# Substitutions in a nanobody against a bacterial phytanoyl-CoA dioxygenase

The starting design is a nanobody (VHH) that rests all three of its CDR loops against a bacterial phytanoyl-CoA dioxygenase. All structures and outcomes here come from a structure prediction model, and real binding may differ.

Target sequence: MDTDCIAHEETFLKLFESKKLFSFFEMYFNERALTFDHKWLRAIFPGGYIGLHFDNVYMGRGSGQVHTVWNPIGDINTELGTLVVNVGSHQKRKNQLIESYGMIDVDRDNMEGWYSHDPREYTEKYGGQWQTSNINADDIIIITMFTMHCSTLNVTDGNRYSRDIRFQPASDSVDERWYGKDRFGHPAFCFGFRRLRSHQ

Starting nanobody sequence: EVQLVESGGGLVQPGGSLRLSCTTSTSISPFYYVGWYRQAPGKQRELVASIEIFDIIYYADSMKGRFTISRDNARNTVFLEMNNLTTEDTAVYYCNARPPIGPYKTEPYWGQGTQVTVSS

Here is the predicted structure of the unmutated complex.
């Protein structure tokens, strides 16, 4: 059973309140939850898309149990650049990907963090299916650090906006780039990098 | 530079069928998006159907059930099968391809179009 994505459950798609999200994750982790202080706003401009990646390459200096709550800002359909996720990858082959591409740290390695612009390369090697839907403004999607994902192409004249919020077990180590009083104040984490740029 | 050549247009009676082809000068395997558009005289160009690199297919509401988009990467060709045609389908049909120029952007290319005329 693939547990990389908790997307599209009606109850999860309607979770919108911060208190409800904490209650959900504390029940899910069976311990106290921690959310990152940094919040992500993403934009896809006309003619744009977000390339294939998983999030560990951006926030892998702490817990491996970070979960992303993806929130649309407005209704998002396939013409606007909706979220696309891979479900059902071959676990043993995916472990090889985690030990290669997954060892990238975009800030240490000065890289953009995408795996490939051709998602068929991924499915040919690792299997799974690409899943997406039209997403209503009140929906949420929850993915893990190792869920391969990307977007459809924005072929409209409008912008696609979304927001990412991250949760982890409070007992796990934290990636200090995204949490703490001095996040982005630490010299190693502040140089020339922000995840809240409109073009991710 | 990518060149697109549409073909397969022509004159057909109502209720008839046509198969349009869009052939590219380079491989279509890396193209993130290929779409069929049409423009009738005096009207704006409108999306008819599209296929993305994930094989995610879109059809405009009025084309659902009548039109089928597909691609053949080995022949660098995207097809539009059009069935049960009506005079409202008379237009110039254009192919649009949008190859990636990085992990965040694509660049659009258009063909010169092929005429479809449905005449009773």
């Amino acid at each position: 059973m693939d547990t990389d994505c908790i997307a599209h459950e009606e109850t999860f798609l309607k979770l919108f309140e911060s208190k409800k999200l904490f209650s959900f994750f504390e029940m899910y982790f069976n311990e106290r939850a921690l959310t990152f202080d940094h919040k992500w706003l993403r934009a896809i401009f006309p003619g744009g898309y977000i390339g294939l990646h998983f999030d560990n390459v951006y926030m892998g200096r702490g817990s491996g149990q970070v979960h992303t709550v993806w929130n649309p800002i407005g209704d998002i359909n396939t013409e606007l650049g909706t979220l696309v996720v891979n479900v059902g990858s071959h676990q043993k082959r995916k472990n090889q990907l985690i030990e290669s591409y997954g060892m990238i740290d975009v800030d240490r390695d000065n890289m953009e963090g995408w795996y490939s612009h051709d998602p068929r390369e991924y499915t040919e090697k690792y299997g799974g299916q690409w899943q997406t839907s039209n997403i209503n403004a009140d929906d949420i999607i929850i993915i893990t650090m190792f869920t391969m994902h990307c977007s459809t192409l924005n072929v409209t004249d409008g912008n696609r906006y979304s927001r990412d919020i991250r949760f982890q077990p409070a007992s796990d180590s934290v990636d200090e780039r995204w949490y703490g009083k001095d996040r982005f104040g630490h010299p190693a984490f502040c140089f020339g990098f922000r995840r809240l740029r409109s073009h991710q | 530079e990518v060149q697109l050549v549409e073909s397969g247009g022509g004159l057909v009676q109502p209720g008839g069928s046509l198969r349009l082809s869009c052939t590219t000068s380079t491989s279509i395997s890396p193209f993130y998006y290929v779409g069929w558009y049409r423009q009738a005289p005096g009207k704006q160009r409108e999306l008819v159907a599209s296929i993305e690199i994930f094989d995610i297919i879109y059809y405009a509401d009025s084309m659902k059930g009548r039109f089928t988009i597909s691609r053949d990467n080995a022949r660098n060709t995207v097809f539009l099968e059009m069935n049960n045609l009506t005079t409202e389908d008379t237009a110039v049909y254009y192919c649009n391809a949008r190859p990636p120029i990085g992990p965040y952007k694509t660049e659009p290319y258009w063909g010169q179009g092929t005429q479809v005329t449905v005449s009773s």

Numbering is sequential along each chain and follows no antibody scheme. In CDR1, Y32 lies against target Y49, T152 and L153, and Y33 covers target L153 and V155. In CDR2, F54 nestles among target V84, P119, W130 and C150, while Y58 meets target E79. CDR3 runs along the target loop from G47 to G51, making several backbone hydrogen bonds. Each round alters the best design so far, called the parent, and is compared with it.

## Round 1: P103->F

With P103->F, the design ranks far worse. The parent's CDR3 proline rests on target W114 and forms a backbone hydrogen bond with target G51. The variant cannot be placed reliably, so its contacts are unknown. Proline's rigidity may help shape the loop, or a longer side chain may fit poorly.

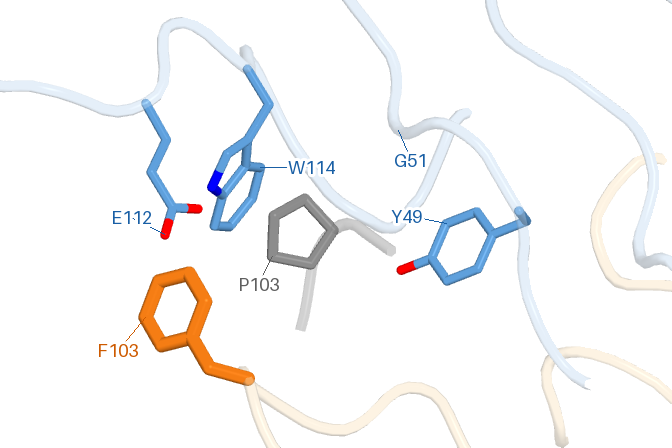
P103->F overlaid on the parent's pose, with the old side chain gray, the new one orange, and target Y49, G51, E112 and W114 blue. Here and below, any dashes link polar atoms that lie close in one sampled model; the text follows the consensus of the predictions, so the two can differ.

## Round 2: P103->F + Y104->L

Computed binding goes down sharply with P103->F + Y104->L. In the parent, these neighbours pair their backbones with target G51 and Y49, respectively. Again no dependable binding mode emerges. Since P103->F does this alone, the effect of the leucine is unknown.

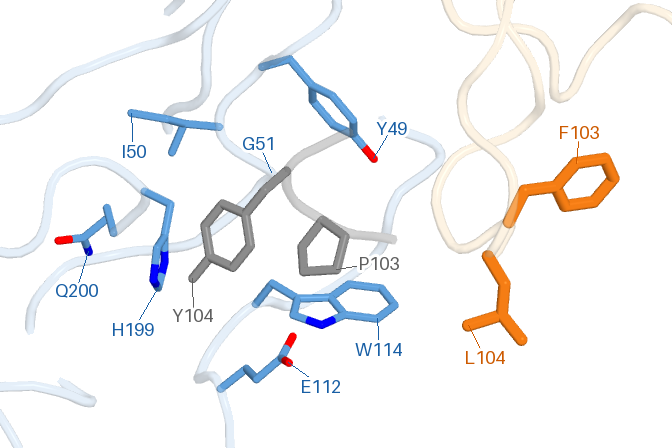
P103->F + Y104->L overlaid on the parent's pose, near target Y49, I50, G51 and W114.

## Round 3: K105->R

K105->R ranks about level with the parent, which is retained. The CDR3 lysine only grazes target G47, G48 and Y49, and arginine similarly brushes target G47, Y49 and H199. Exchanging two long, positive side chains probably matters little at such a peripheral position.

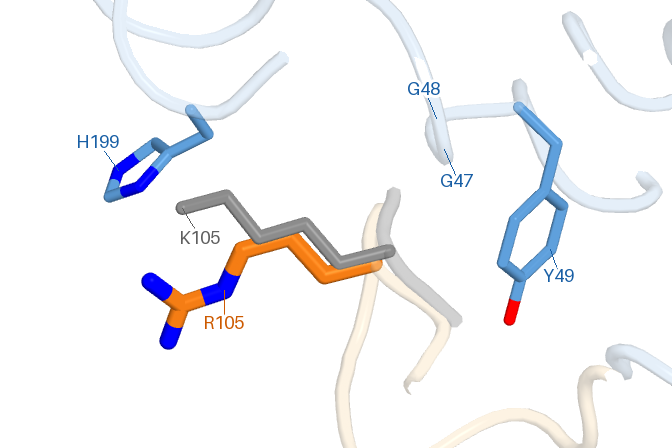
K105->R beside target G47, G48, Y49 and H199.

## Round 4: Y33->A

Y33->A is expected to hurt severely. Alanine removes the CDR1 ring that covers target L153 and V155, and the complex is no longer predicted with confidence. These two nonpolar loop residues appear to need a broad surface against them, which a methyl group cannot supply.

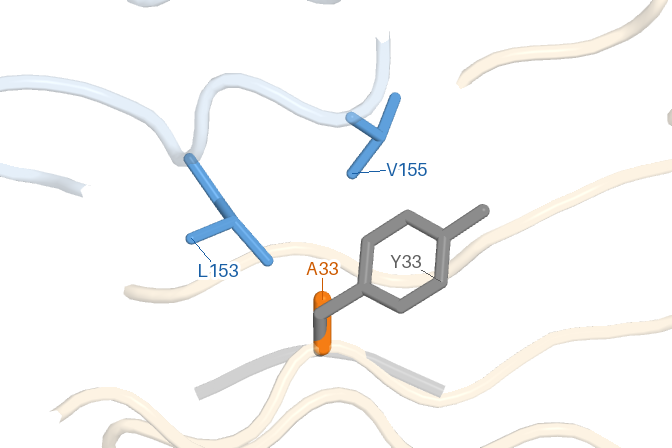
Y33->A overlaid on the parent's pose, with target L153 and V155.

## Round 5: Y58->R

Y58->R leaves computed binding essentially unchanged and is not kept. Tyrosine simply leans on target E79, whereas arginine adds a salt bridge to it and a hydrogen bond to the backbone of target T78. However, the nanobody shifts: its G102, Y104 and T106 lose backbone hydrogen bonds, while its R98 and P100 gain contacts. The gains and losses may cancel.

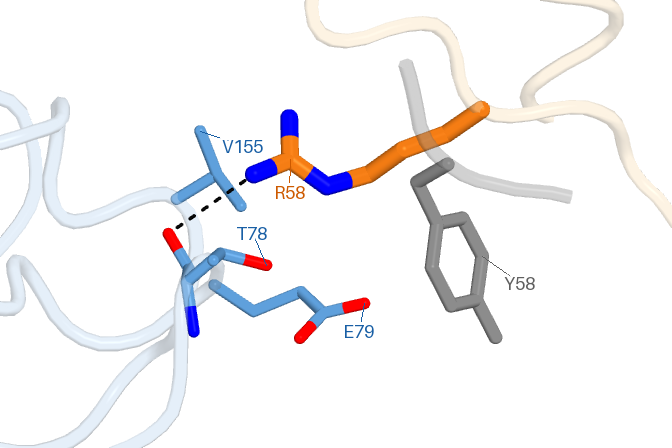
Y58->R with target T78, E79 and V155.

## Round 6: Y32->T + Y58->Q

The pair Y32->T + Y58->Q underperforms in silico. Binder Y32 contacts target Y49, T152 and L153 and hydrogen bonds to the backbone of target S151, while threonine makes no lasting contact. Binder Q58 trades target E79 for a hydrogen bond and contact with target T78. Elsewhere, binder F31 gains contacts and binder I53 and P100 lose some. The missing ring at position 32 is a plausible cause, but neither substitution is tested alone.

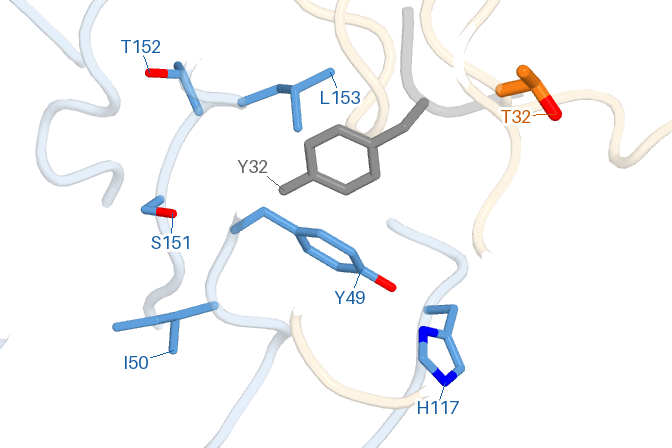
Y32->T among target Y49, S151, T152 and L153.

## Round 7: Y58->N

Y58->N ranks better, and this variant becomes the parent. Asparagine keeps tyrosine's contact with target E79 and adds a hydrogen bond to it, although binder I53 loses touch with target R120. A short amide may suit this acidic helix residue because it donates a hydrogen bond without the repositioning seen with arginine.

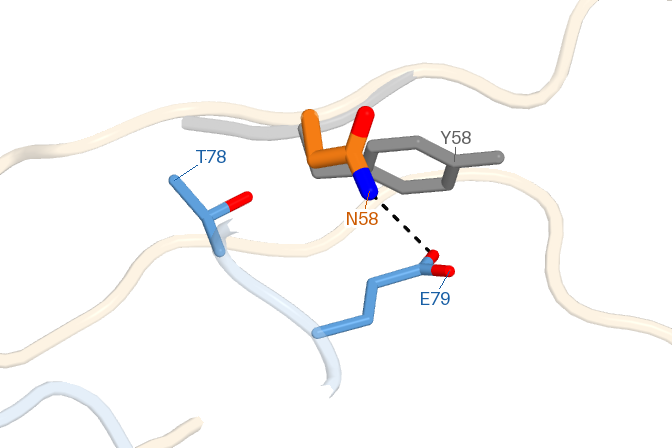
Y58->N beside target T78 and E79.

## Round 8: T106->S

T106->S sends computed binding down steeply. The CDR3 threonine hydrogen bonds twice to the backbone of target G47 and sits against target Y49 and L153. Serine keeps one of those bonds, pairs its backbone with target P46 instead, and loses both packing contacts. Contacts also change in CDR2 and elsewhere in CDR3. Threonine's extra methyl group probably helps seat the loop.

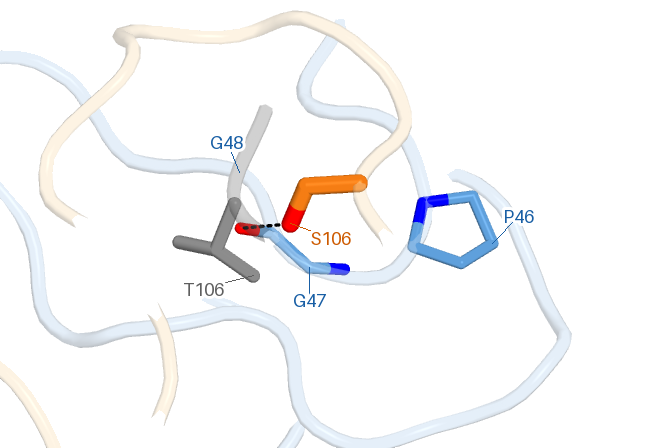
T106->S with the parent overlaid on the new pose, beside target P46, G47 and G48.

## Round 9: Y104->K

Y104->K ranks worse. In the current parent, Y104 pairs its backbone with target Y49 and lies against target I50. Lysine gives up both to touch target W114, and binder P100 and N58 also lose contacts. The aromatic ring may help hold CDR3 alongside the target loop.

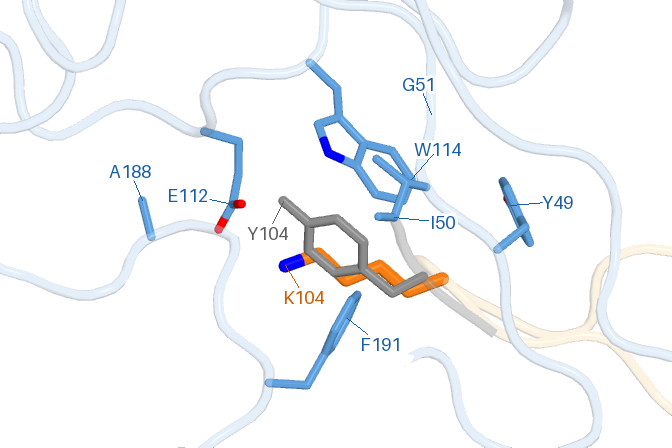
Y104->K near target Y49, I50, E112 and W114.

## Round 10: E52->I + P103->Q

Together, E52->I + P103->Q underperform by a wide margin in silico. In CDR2, isoleucine still touches target T152 but cannot make glutamate's hydrogen bond to the backbone of target L153. In CDR3, glutamine keeps proline's contact with target W114 and adds target E112. Binder Y32 also loses its hold on target S151 and T152. The lost hydrogen bonds, a more flexible CDR3, or both could be responsible.

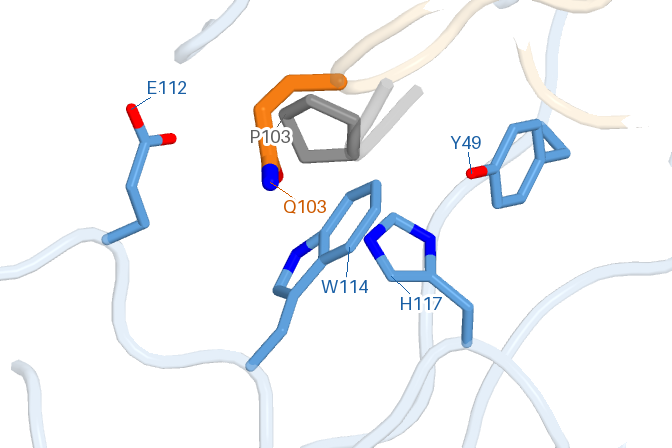
P103->Q with target Y49, E112, W114 and H117.

## Round 11: Y32->E + K105->S

Y32->E + K105->S is expected to hurt greatly. The parent's Y32 fits against target Y49, T152 and L153, while its K105 only skims the surface. The variant has no trustworthy placement. Putting a charge into the largely nonpolar site at position 32 is the likelier cause, consistent with round 6, though the serine may contribute.

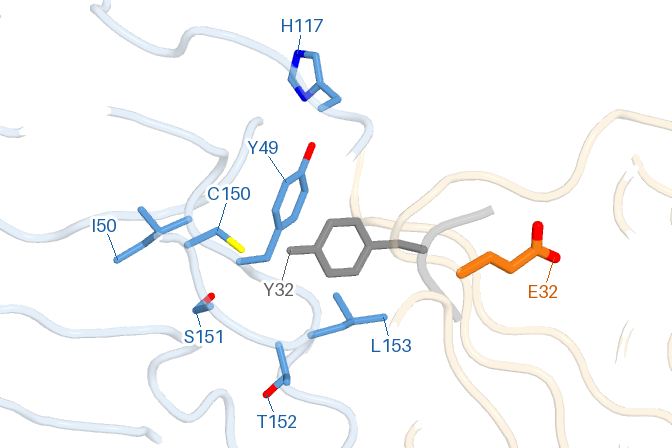
Y32->E among target Y49, H117, S151, T152 and L153.

## Round 12: P99->L + K105->Y

Computed binding goes up with P99->L + K105->Y, and both join Y58->N in the new parent. Neither proline nor leucine at binder position 99 consistently reaches the target, and binder Y105, like the lysine, only brushes target Y49. Elsewhere, binder Y32 exchanges target L153 for P119, and binder I53 regains target R120. The substituted residues' own contacts do not explain the gain. An effect on CDR3 shape is possible, but neither substitution can be credited alone.

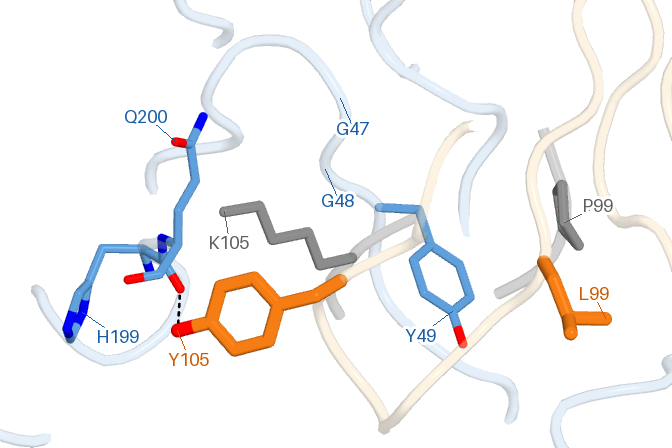
P99->L + K105->Y near target G47, G48, Y49, H199 and Q200.

## Round 13: R98->L

The R98->L variant ranks worse than the new parent. Both side chains at this CDR3 position contact target L153. Binder N58 loses a hydrogen bond it makes to target T78 in this parent, while binder S29 gains one to target D118. These changes offer no clear explanation, but a nonpolar neighbour evidently does not guarantee a preference for leucine.

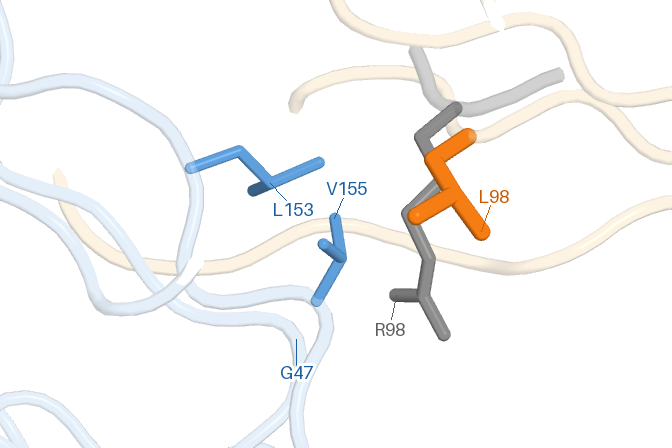
R98->L with target G47, L153 and V155.

## Round 14: F54->Y

F54->Y brings computed binding down. Either ring sits among target V84, P119, W130 and C150, although in the variant binder Y32 loses contact with target P119. The added hydroxyl gains no hydrogen bond to the target, so the cost may come from placing a polar group in a hydrophobic pocket.

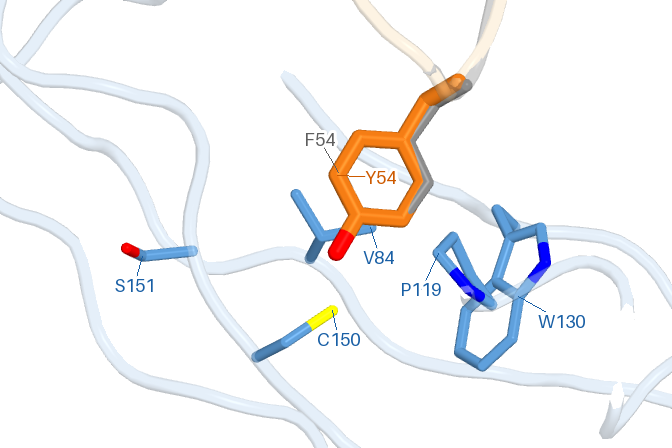
F54->Y among target V84, P119, W130, C150 and S151.

## Round 15: V34->M

V34->M makes no appreciable difference to the ranking, and the parent stays. Neither side chain at this CDR1 position maintains contact with the target. Hydrogen bonds from binder S29 to target R120 and from binder N58 to target T78 disappear, which suggests that neither is decisive.

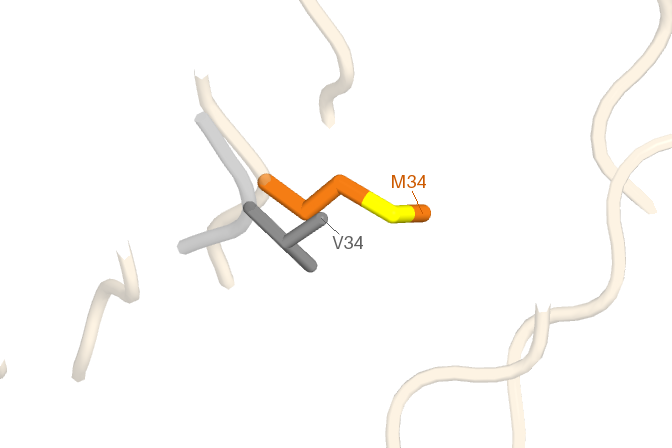
V34->M, with no target residue close enough to be drawn.

## Round 16: G102->S + Y105->L

G102->S + Y105->L performs on a par with the parent in silico and is not adopted. Serine preserves glycine's backbone hydrogen bond to target Y49. Leucine, like tyrosine, makes only glancing contact, here with target G47 and Y49. Unless the two effects offset each other, binder position 105 does not need an aromatic ring.

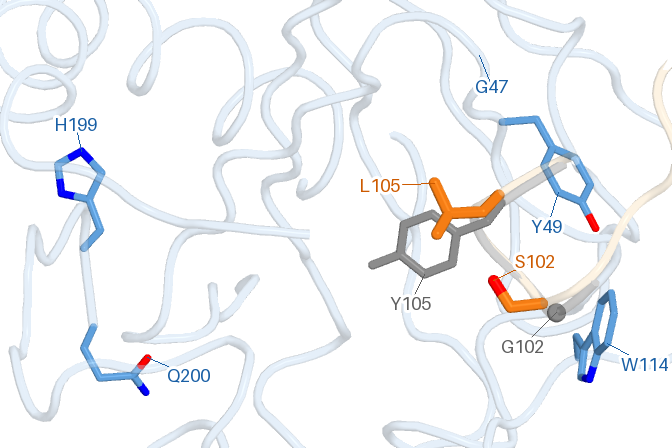
G102->S + Y105->L near target G47, Y49, W114, H199 and Q200.

## The resulting design: Y58->N + P99->L + K105->Y

The best design is the one from round 12. It ranks far better than the start, and its interface is predicted with confidence.

Final nanobody sequence: EVQLVESGGGLVQPGGSLRLSCTTSTSISPFYYVGWYRQAPGKQRELVASIEIFDIINYADSMKGRFTISRDNARNTVFLEMNNLTTEDTAVYYCNARLPIGPYYTEPYWGQGTQVTVSS

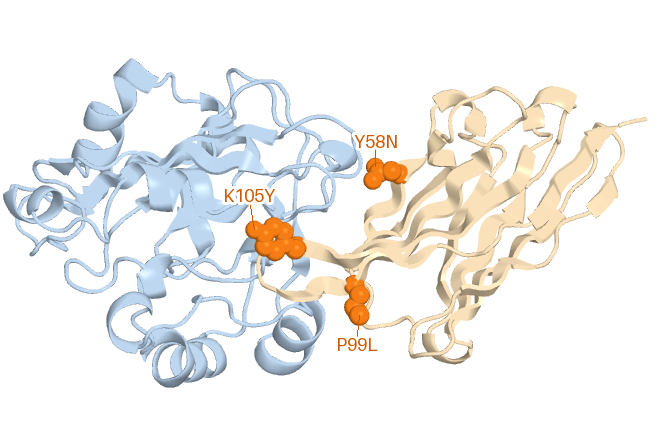
The whole final complex, with the target pale blue, the binder pale orange, and the side chains from Y58->N + P99->L + K105->Y as orange spheres.

## What this target wants from a binder

The predictions favor three aromatic anchors on the binder. Y32 lies against target Y49, P119 and T152 and hydrogen bonds to the backbone of target S151. Y33 covers target L153 and V155, and F54 occupies the hydrophobic pocket around target V84 and W130. Beside target T78 and E79, a short polar asparagine does best among the residues tried at binder position 58.

Along the target loop from G47 to G51, the predictions favor a CDR3 that keeps its backbone hydrogen bonds, with proline at 103, tyrosine at 104 and threonine at 106. They also favor keeping binder R98 and possibly E52, though the evidence for binder E52 and Y32 comes only from paired substitutions. Binder positions 34, 102 and 105 appear more tolerant, and L99 with Y105 is favored as a pair.

The substitutions to avoid, by these predictions, are those that strip away the CDR1 rings, add polarity at binder position 54, or disturb the CDR3 residues lining the target loop. Even one added hydroxyl or one missing methyl group can lower computed binding at a closely fitted site.